# Editing a minibinder against a DUF1508 protein

The target was a protein from Gammaproteobacteria that contains DUF1508, a domain of unknown function. The sequence used here may be just one domain of that protein.

Target sequence: MSRFELNKSDDGKFNFSLKGDNGETLLVNSKPYFSKGSAMSDISSIRNNCEYEDRYERKEANGKYFFNLQAANHAVLGVSEEYPNEQMLEDAIALAKSQGTTGDIQASA

Starting design, a 75-residue minibinder: SRAARRALRLALITQFPRLAAFYPQVQRRRARRKRALARDPGDEDTRRKVEKDRQLLIEVKQELGEYKRAIAALA

Folding the sequences together gives this model.
């Protein structure tokens, strides 16, 4: 079952990751959040944007491939891990589209 | 450091309006869940979600205040 994991780091900031059905990390926050609510707000935005092809910005750096997921107004909502080739990048985007709508949030208390 | 202070302030300024927009989203979700609960009062899962949304609204309101104060303090 895909899910968002929401964690508070030692510096008091909040981070999330989208975990796919097989436990793979599909998306993480681009910058830490000052509050839990701001992370949850962007998770809510990811659910509303992840199905649409035009919200994915494909990037290449240092022989690695990754993507940003954006809202309609181009605000970056999350970033992928780095992939070694374009096929793995496209597979990850397909998984994010189908699994990023999950309502499950596992928050550390 | 000055760079860390500037980066934090910019992050807060970017996050604040998204958090502010989140508040009415949770309000609308809670209202929908309250209506569903009225139609099925024994639905304990929905009852729990209505209570979680109530608490989240309190927390988001507090967080909005914290953002405002932090942005002002870092000006």
């Amino acid at each position: 079952m895909s899910r968002f994991e929401l964690n508070k780091s030692d510096d008091g900031k909040f981070n999330f990751s989208l975990k796919g059905d097989n436990g793979e990390t599909l998306l993480v926050n681009s910058k830490p959040y000052f509050s839990k609510g701001s992370a949850m707000s962007d998770i809510s935005s990811i659910r509303n944007n992840c199905e649409y092809e035009d919200r994915y910005e494909r990037k290449e750096a240092n022989g690695k491939y990754f993507f940003n997921l954006q809202a309609a107004n181009h605000a970056v909502l999350g970033v992928s891990e780095e992939y070694p080739n374009e096929q793995m990048l496209e597979d990850a985007i397909a998984l994010a589209k189908s699994q990023g709508t999950t309502g499950d949030i596992q928050a550390s208390a | 450091s000055r760079a860390a202070r500037r980066a934090l302030r910019l992050a807060l300024i970017t996050q604040f309006p998204r958090l502010a927009a989140f508040y009415p989203q949770v309000q609308r979700r809670r209202a929908r869940r309250k209506r569903a609960l009225a139609r099925d009062p024994g639905d304990e899962d929905t009852r729990r979600k209505v209570e979680k949304d109530r608490q989240l609204l309190i927390e988001v309101k507090q967080e909005l205040g914290e953002y405002k104060r932090a942005i002002a303090a870092l000006a």

The site comprised a target loop, P32 to S35, and the helix that follows it, including G37, S38, M40 and S41. Two binder helices lay against it. Every structure and outcome here was computed, and none was measured.

A script chose the edits, and each mutant was built on and compared with the incumbent, the best design up to that point.

## 1. Q15G, L56M and E66M

Q15, on the binder's first helix, hydrogen-bonded to the backbone of target P32 and F34 and rested against Y33. On the second helix, L56 touched target M40, while E66 only grazed F34.

Set against the incumbent, this mutant was predicted to be a far weaker binder and was discarded. No reliable bound structure emerged. Glycine cannot make glutamine's side-chain hydrogen bonds and tends to loosen helices, but the three edits could not be judged separately.

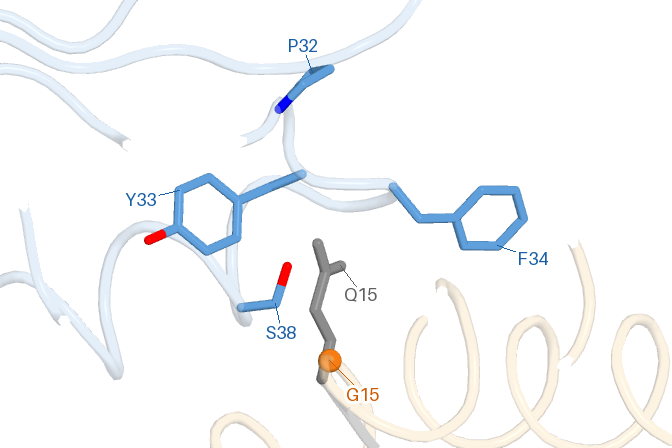
Q15G, overlaid on the earlier pose near target P32, Y33, F34 and S38, with the old side chain gray, the new one orange and target residues blue. Each close-up shows one of several predicted models, with close polar atoms joined by dashes; the text goes by what most predictions agree on, which may be fewer bonds.

## 2. A7E

Binder A7 sat early in the first helix and had no consistent contact with the target.

In terms of predicted binding, A7E made the design superior to the incumbent, and it was kept. E7 did not engage the target either. Elsewhere, binder R29 came close to target R47, a pairing of like charges that would hardly be expected to help. The contacts left this gain unexplained.

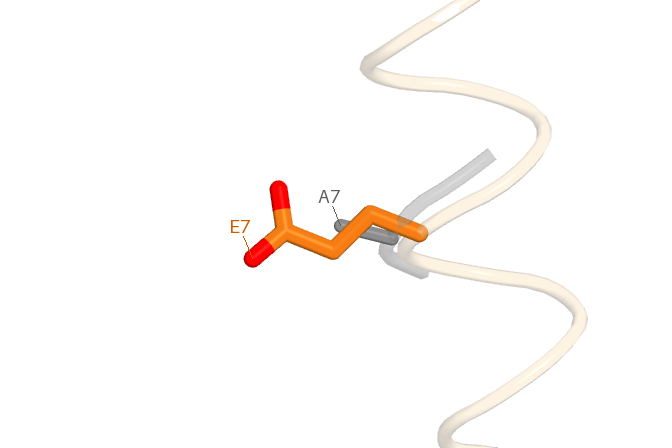
A7E, with no target residue near enough to draw.

## 3. Q15L, F22W and L56A

Binder Q15 held the target loop by its backbone. F22, further along the first helix, lay against target M40 and S41, and binder L56 also met M40.

The model suggested that these edits severely hindered recognition of the target, so the incumbent stayed. The binder could not be placed with confidence. Leucine lacks glutamine's polar tip, tryptophan needs more room than phenylalanine, and alanine has less reach than leucine. Any of these could have mattered.

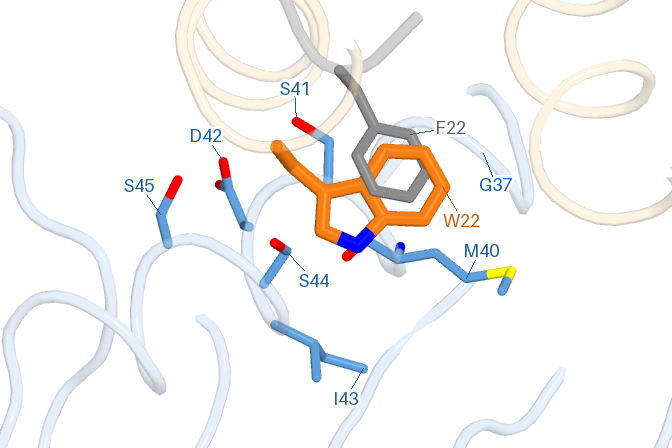
F22W, overlaid on the earlier pose near target G37, M40, S41 and S44.

## 4. R18G

Binder R18, in the first helix, formed a salt bridge with target D42 and a hydrogen bond from its own backbone to target S41.

R18G was a keeper, predicted to bind the target better. The salt bridge disappeared, the backbone bond remained, and binder Q15 gained packing against target F34. Removing a long side chain may have let the helix settle more closely against the loop. Exposed salt bridges often contribute little, since water competes for both charges.

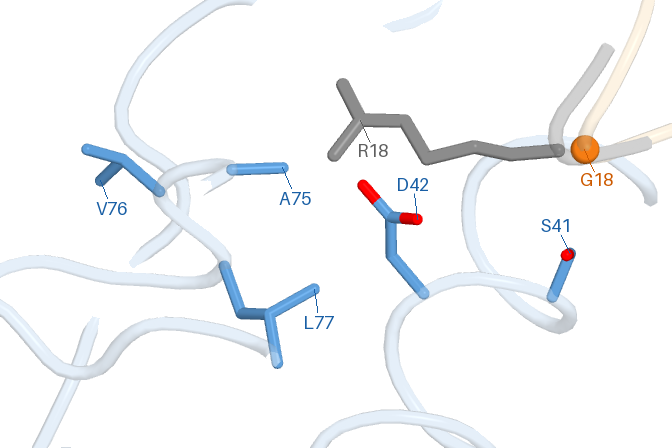
R18G near target S41, D42 and V76.

## 5. D45E

Binder D45 belonged to the second helix and made no lasting contact with the target.

Predicted binding under D45E was preserved, and with no gain the incumbent stayed. E45 also remained clear of the target. The edit kept the charge and added one methylene group, apparently too little to matter away from the interface.

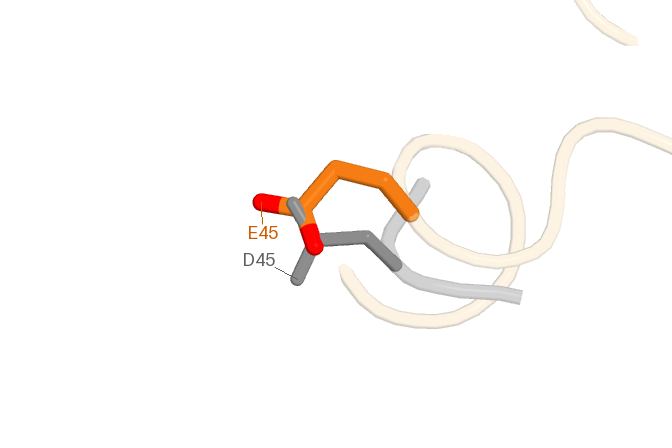
D45E, with no target residue within drawing range.

## 6. F22N

The ring of binder F22 rested on the target helix at M40 and S41.

The binder carrying F22N underperformed the incumbent by a wide margin in predicted binding and was set aside. It had no dependable bound arrangement. This single edit suggested that the broad, flat phenyl ring supplied a fit that a small polar amide could not reproduce.

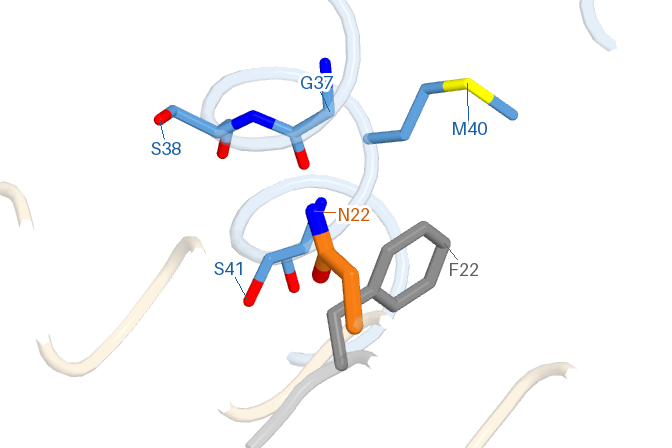
F22N, overlaid on the earlier pose near target G37, S38, M40 and S41.

## 7. E63Y

Binder E63, in the second helix, touched and hydrogen-bonded to target S35. It also bonded to the backbone of G37, near the start of the target helix.

Compared with the incumbent, the E63Y mutant was a much weaker binder in the prediction and was rejected. The model found no convincing complex. The first turn of a helix exposes backbone NH groups that suit a carboxylate, and a bulky, neutral tyrosine probably could not serve them in the same way.

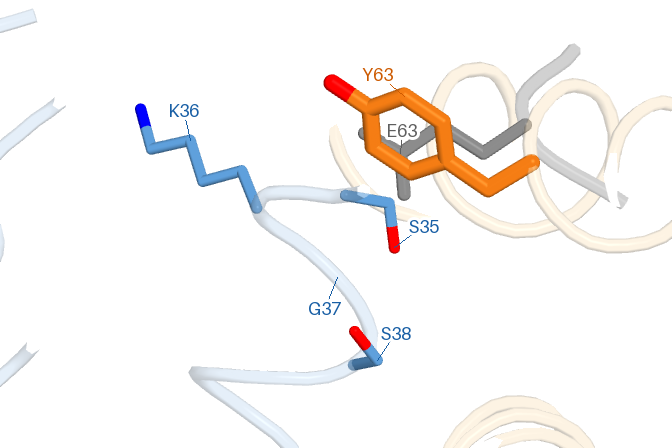
E63Y near target S35, K36, G37 and S38.

## 8. P17I, K52A and E66D

Binder P17 lay in the first helix, with K52 and E66 in the second. None was in regular contact with the target in the incumbent.

For predicted binding, this combination came out superior, and all three edits were carried forward. The new residues made no regular target contacts either, so the interface offered no explanation. Replacing a proline can regularize a helix, and alanine favors helical structure, but no edit could be credited individually.

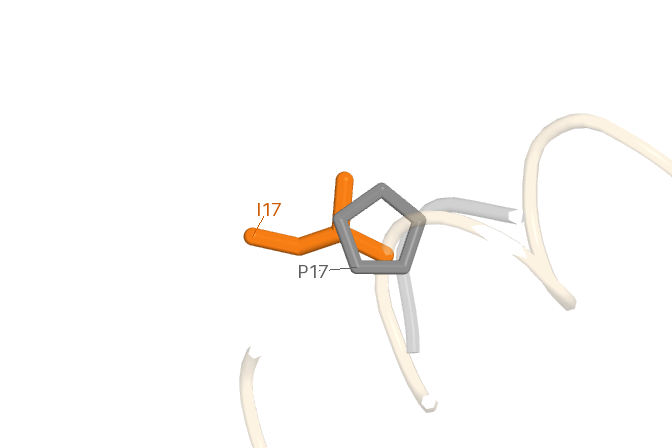
P17I, with no target residue close enough to appear.

## 9. L12M

Binder L12, in the first helix, packed against the ring of target F34.

The model suggested that L12M had essentially no effect on recognition, and leucine was retained. M12 leaned on the same ring. Both side chains are nonpolar and similar in size, which was probably all this contact required.

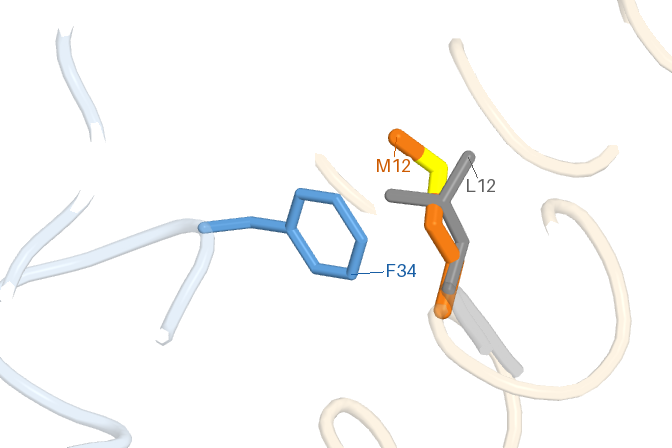
L12M beside target F34.

## 10. L8I, A11V and F22L

In the incumbent, binder L8 and A11 both touched target F34 from the first helix. Binder F22 covered target M40, S41 and now S44.

This mutant was one to drop, with far worse predicted binding. Its position on the target was uncertain. All three replacements were hydrophobic, so nonpolar character alone did not seem sufficient. Side chains that branch close to the backbone might have crowded target F34, or the missing ring at binder position 22 might have been responsible.

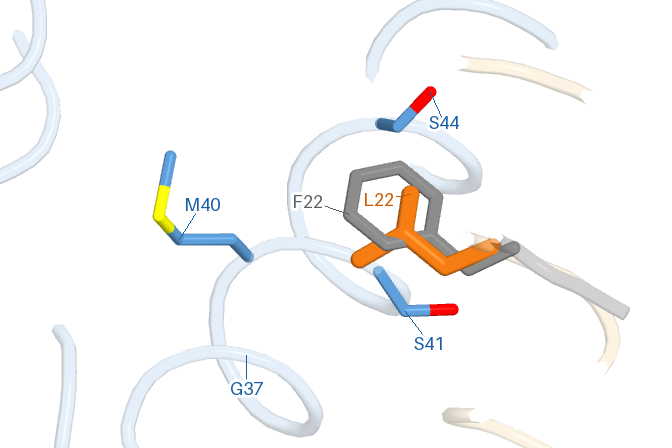
F22L, overlaid on the earlier pose near target G37, M40, S41 and S44.

## 11. L19R

Binder L19, in the first helix, sat against target G37.

Binding under L19R was predicted to be badly impaired, and the edit was discarded. No trustworthy docked structure resulted. Glycine has no side chain, leaving a shallow spot that leucine can cover closely. Arginine likely brought too much length and a charge that was costly to bury.

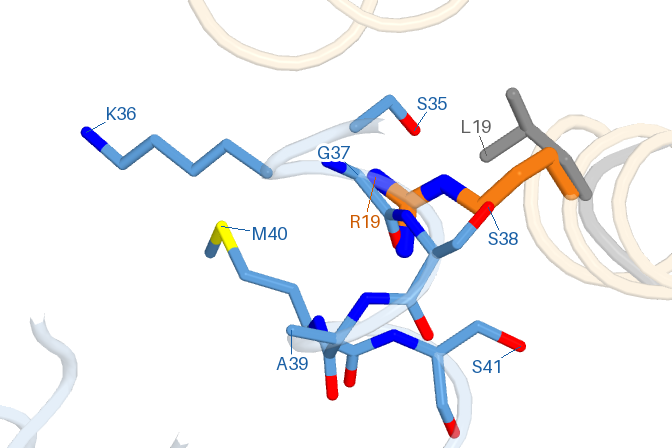
L19R, overlaid on the earlier pose near target S35, G37, S38 and M40.

## 12. E63D

Binder E63 still packed against target S35 and hydrogen-bonded to both that residue and the G37 backbone.

The binder carrying E63D roughly matched the incumbent in predicted binding, so glutamate stayed. D63 lost the hydrogen bond to S35 but kept the packing and the bond to G37. Together with the tyrosine result, this suggested that a carboxylate at the start of the target helix mattered more than the bond to serine.

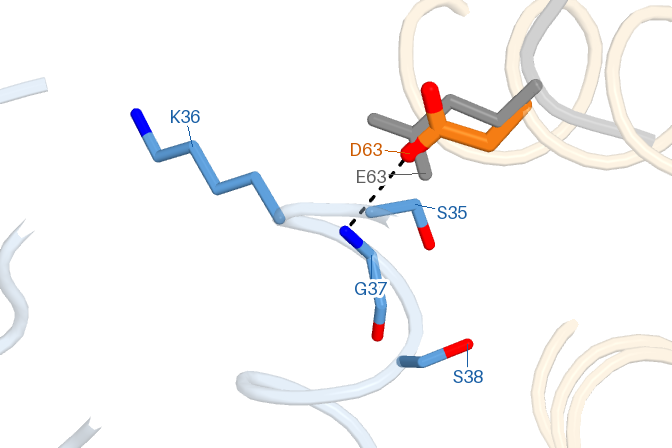
E63D near target S35, K36, G37 and S38.

## 13. G18K

Binder G18 made only glancing contact with target S41 in the incumbent.

Set against that design, the G18K mutant was predicted to be a weaker binder and was not kept. K18 formed a salt bridge with target D42, as the original arginine had. Both long, positive residues thus fared worse than glycine despite the charge pair, perhaps because their bulk interfered with the fit.

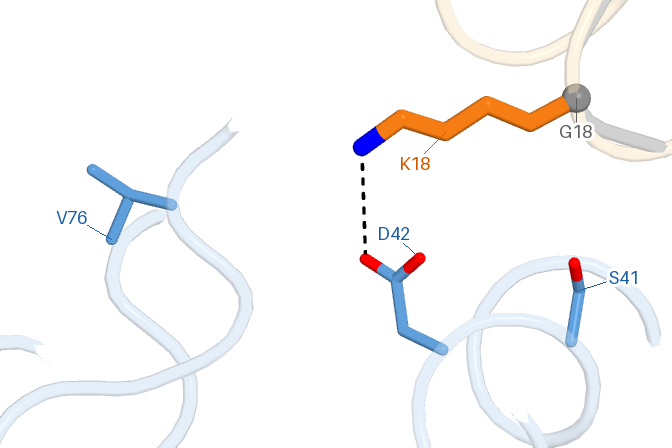
G18K near target S41, D42 and V76.

## 14. E63I

The carboxylate of binder E63 linked the second helix to target S35 and the G37 backbone.

In terms of predicted binding, E63I left the design far inferior to the incumbent, which stayed. No well-defined complex was obtained. Isoleucine's side chain cannot accept hydrogen bonds. Since tyrosine also did poorly and aspartate was tolerated, an acidic group looked like the requirement here.

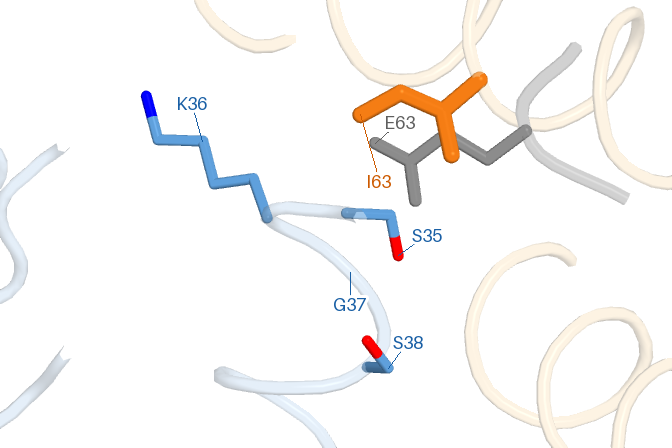
E63I near target S35, K36, G37 and S38.

## 15. F22I

Binder F22 spanned M40, S41 and S44 on the target helix.

The model suggested that F22I greatly hindered recognition, and phenylalanine was retained. The binding geometry could not be established. With polar asparagine and nonpolar isoleucine each unsuccessful on its own, the size and flat shape of the ring probably counted for more than hydrophobicity alone.

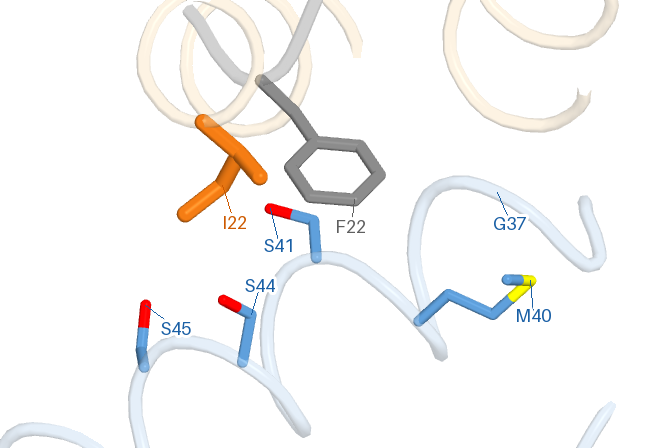
F22I, overlaid near target G37, M40, S41 and S44.

## 16. L8W, Q15N and F22N

Binder L8 touched target F34. Binder Q15 bonded to the backbone of target P32 and F34 while packing against Y33 and F34, and binder F22 lay along the target helix.

This was a mutant to drop, expected to bind far worse than the incumbent. It yielded no credible bound structure. F22N had already caused a large loss alone, so the result said little about the larger residue at binder position 8 or the shorter amide at 15.

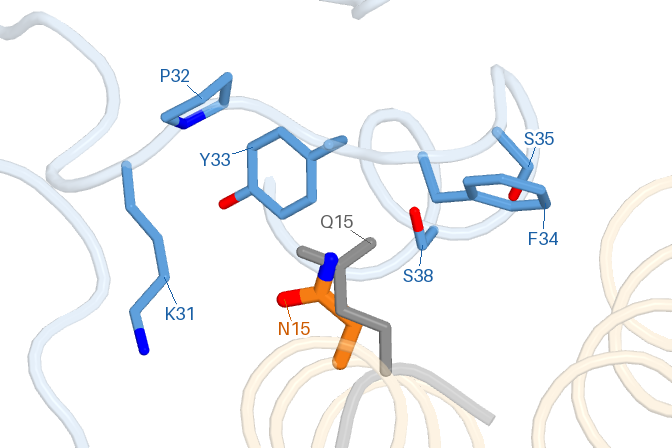
Q15N near target P32, Y33, F34 and S35.

## The overall best

The best design was mutant 8, which carried A7E, P17I, R18G, K52A and E66D. It was predicted to bind far better than the starting design, with a confidently modelled interface.

Final sequence: SRAARRELRLALITQFIGLAAFYPQVQRRRARRKRALARDPGDEDTRRKVEADRQLLIEVKQELGDYKRAIAALA

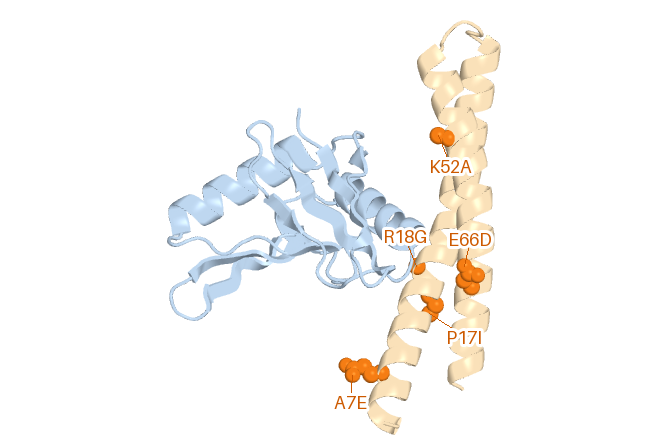
The final complex, with the target pale blue, the binder pale orange and side chains that differ from the start shown as orange spheres.

## What this target wants

The predictions favored nonpolar packing around target F34, supplied by binder L8, A11, L12 and Y67, with methionine equally acceptable at position 12. Binder Q15 hydrogen-bonded to the loop backbone, and Y67 to target S35 and S38. Their value was inferred from contacts, as Q15 was never edited alone and Y67 was never edited.

Along the target helix, the predictions favored phenylalanine at binder position 22 over target M40, S41 and S44, and leucine at 19 against G37. Binder L56 added packing on M40, though its role was not isolated. Position 63 called for glutamate or aspartate to bond with the target's G37 backbone.

The edits to avoid, by these predictions, were replacing binder F22, putting arginine at 19, and trading the acid at 63 for tyrosine or isoleucine. At binder position 18, glycine was preferred to arginine or lysine, even at the cost of a salt bridge. The other gains came from positions that did not consistently touch the target, so the rest of the binder was worth exploring too.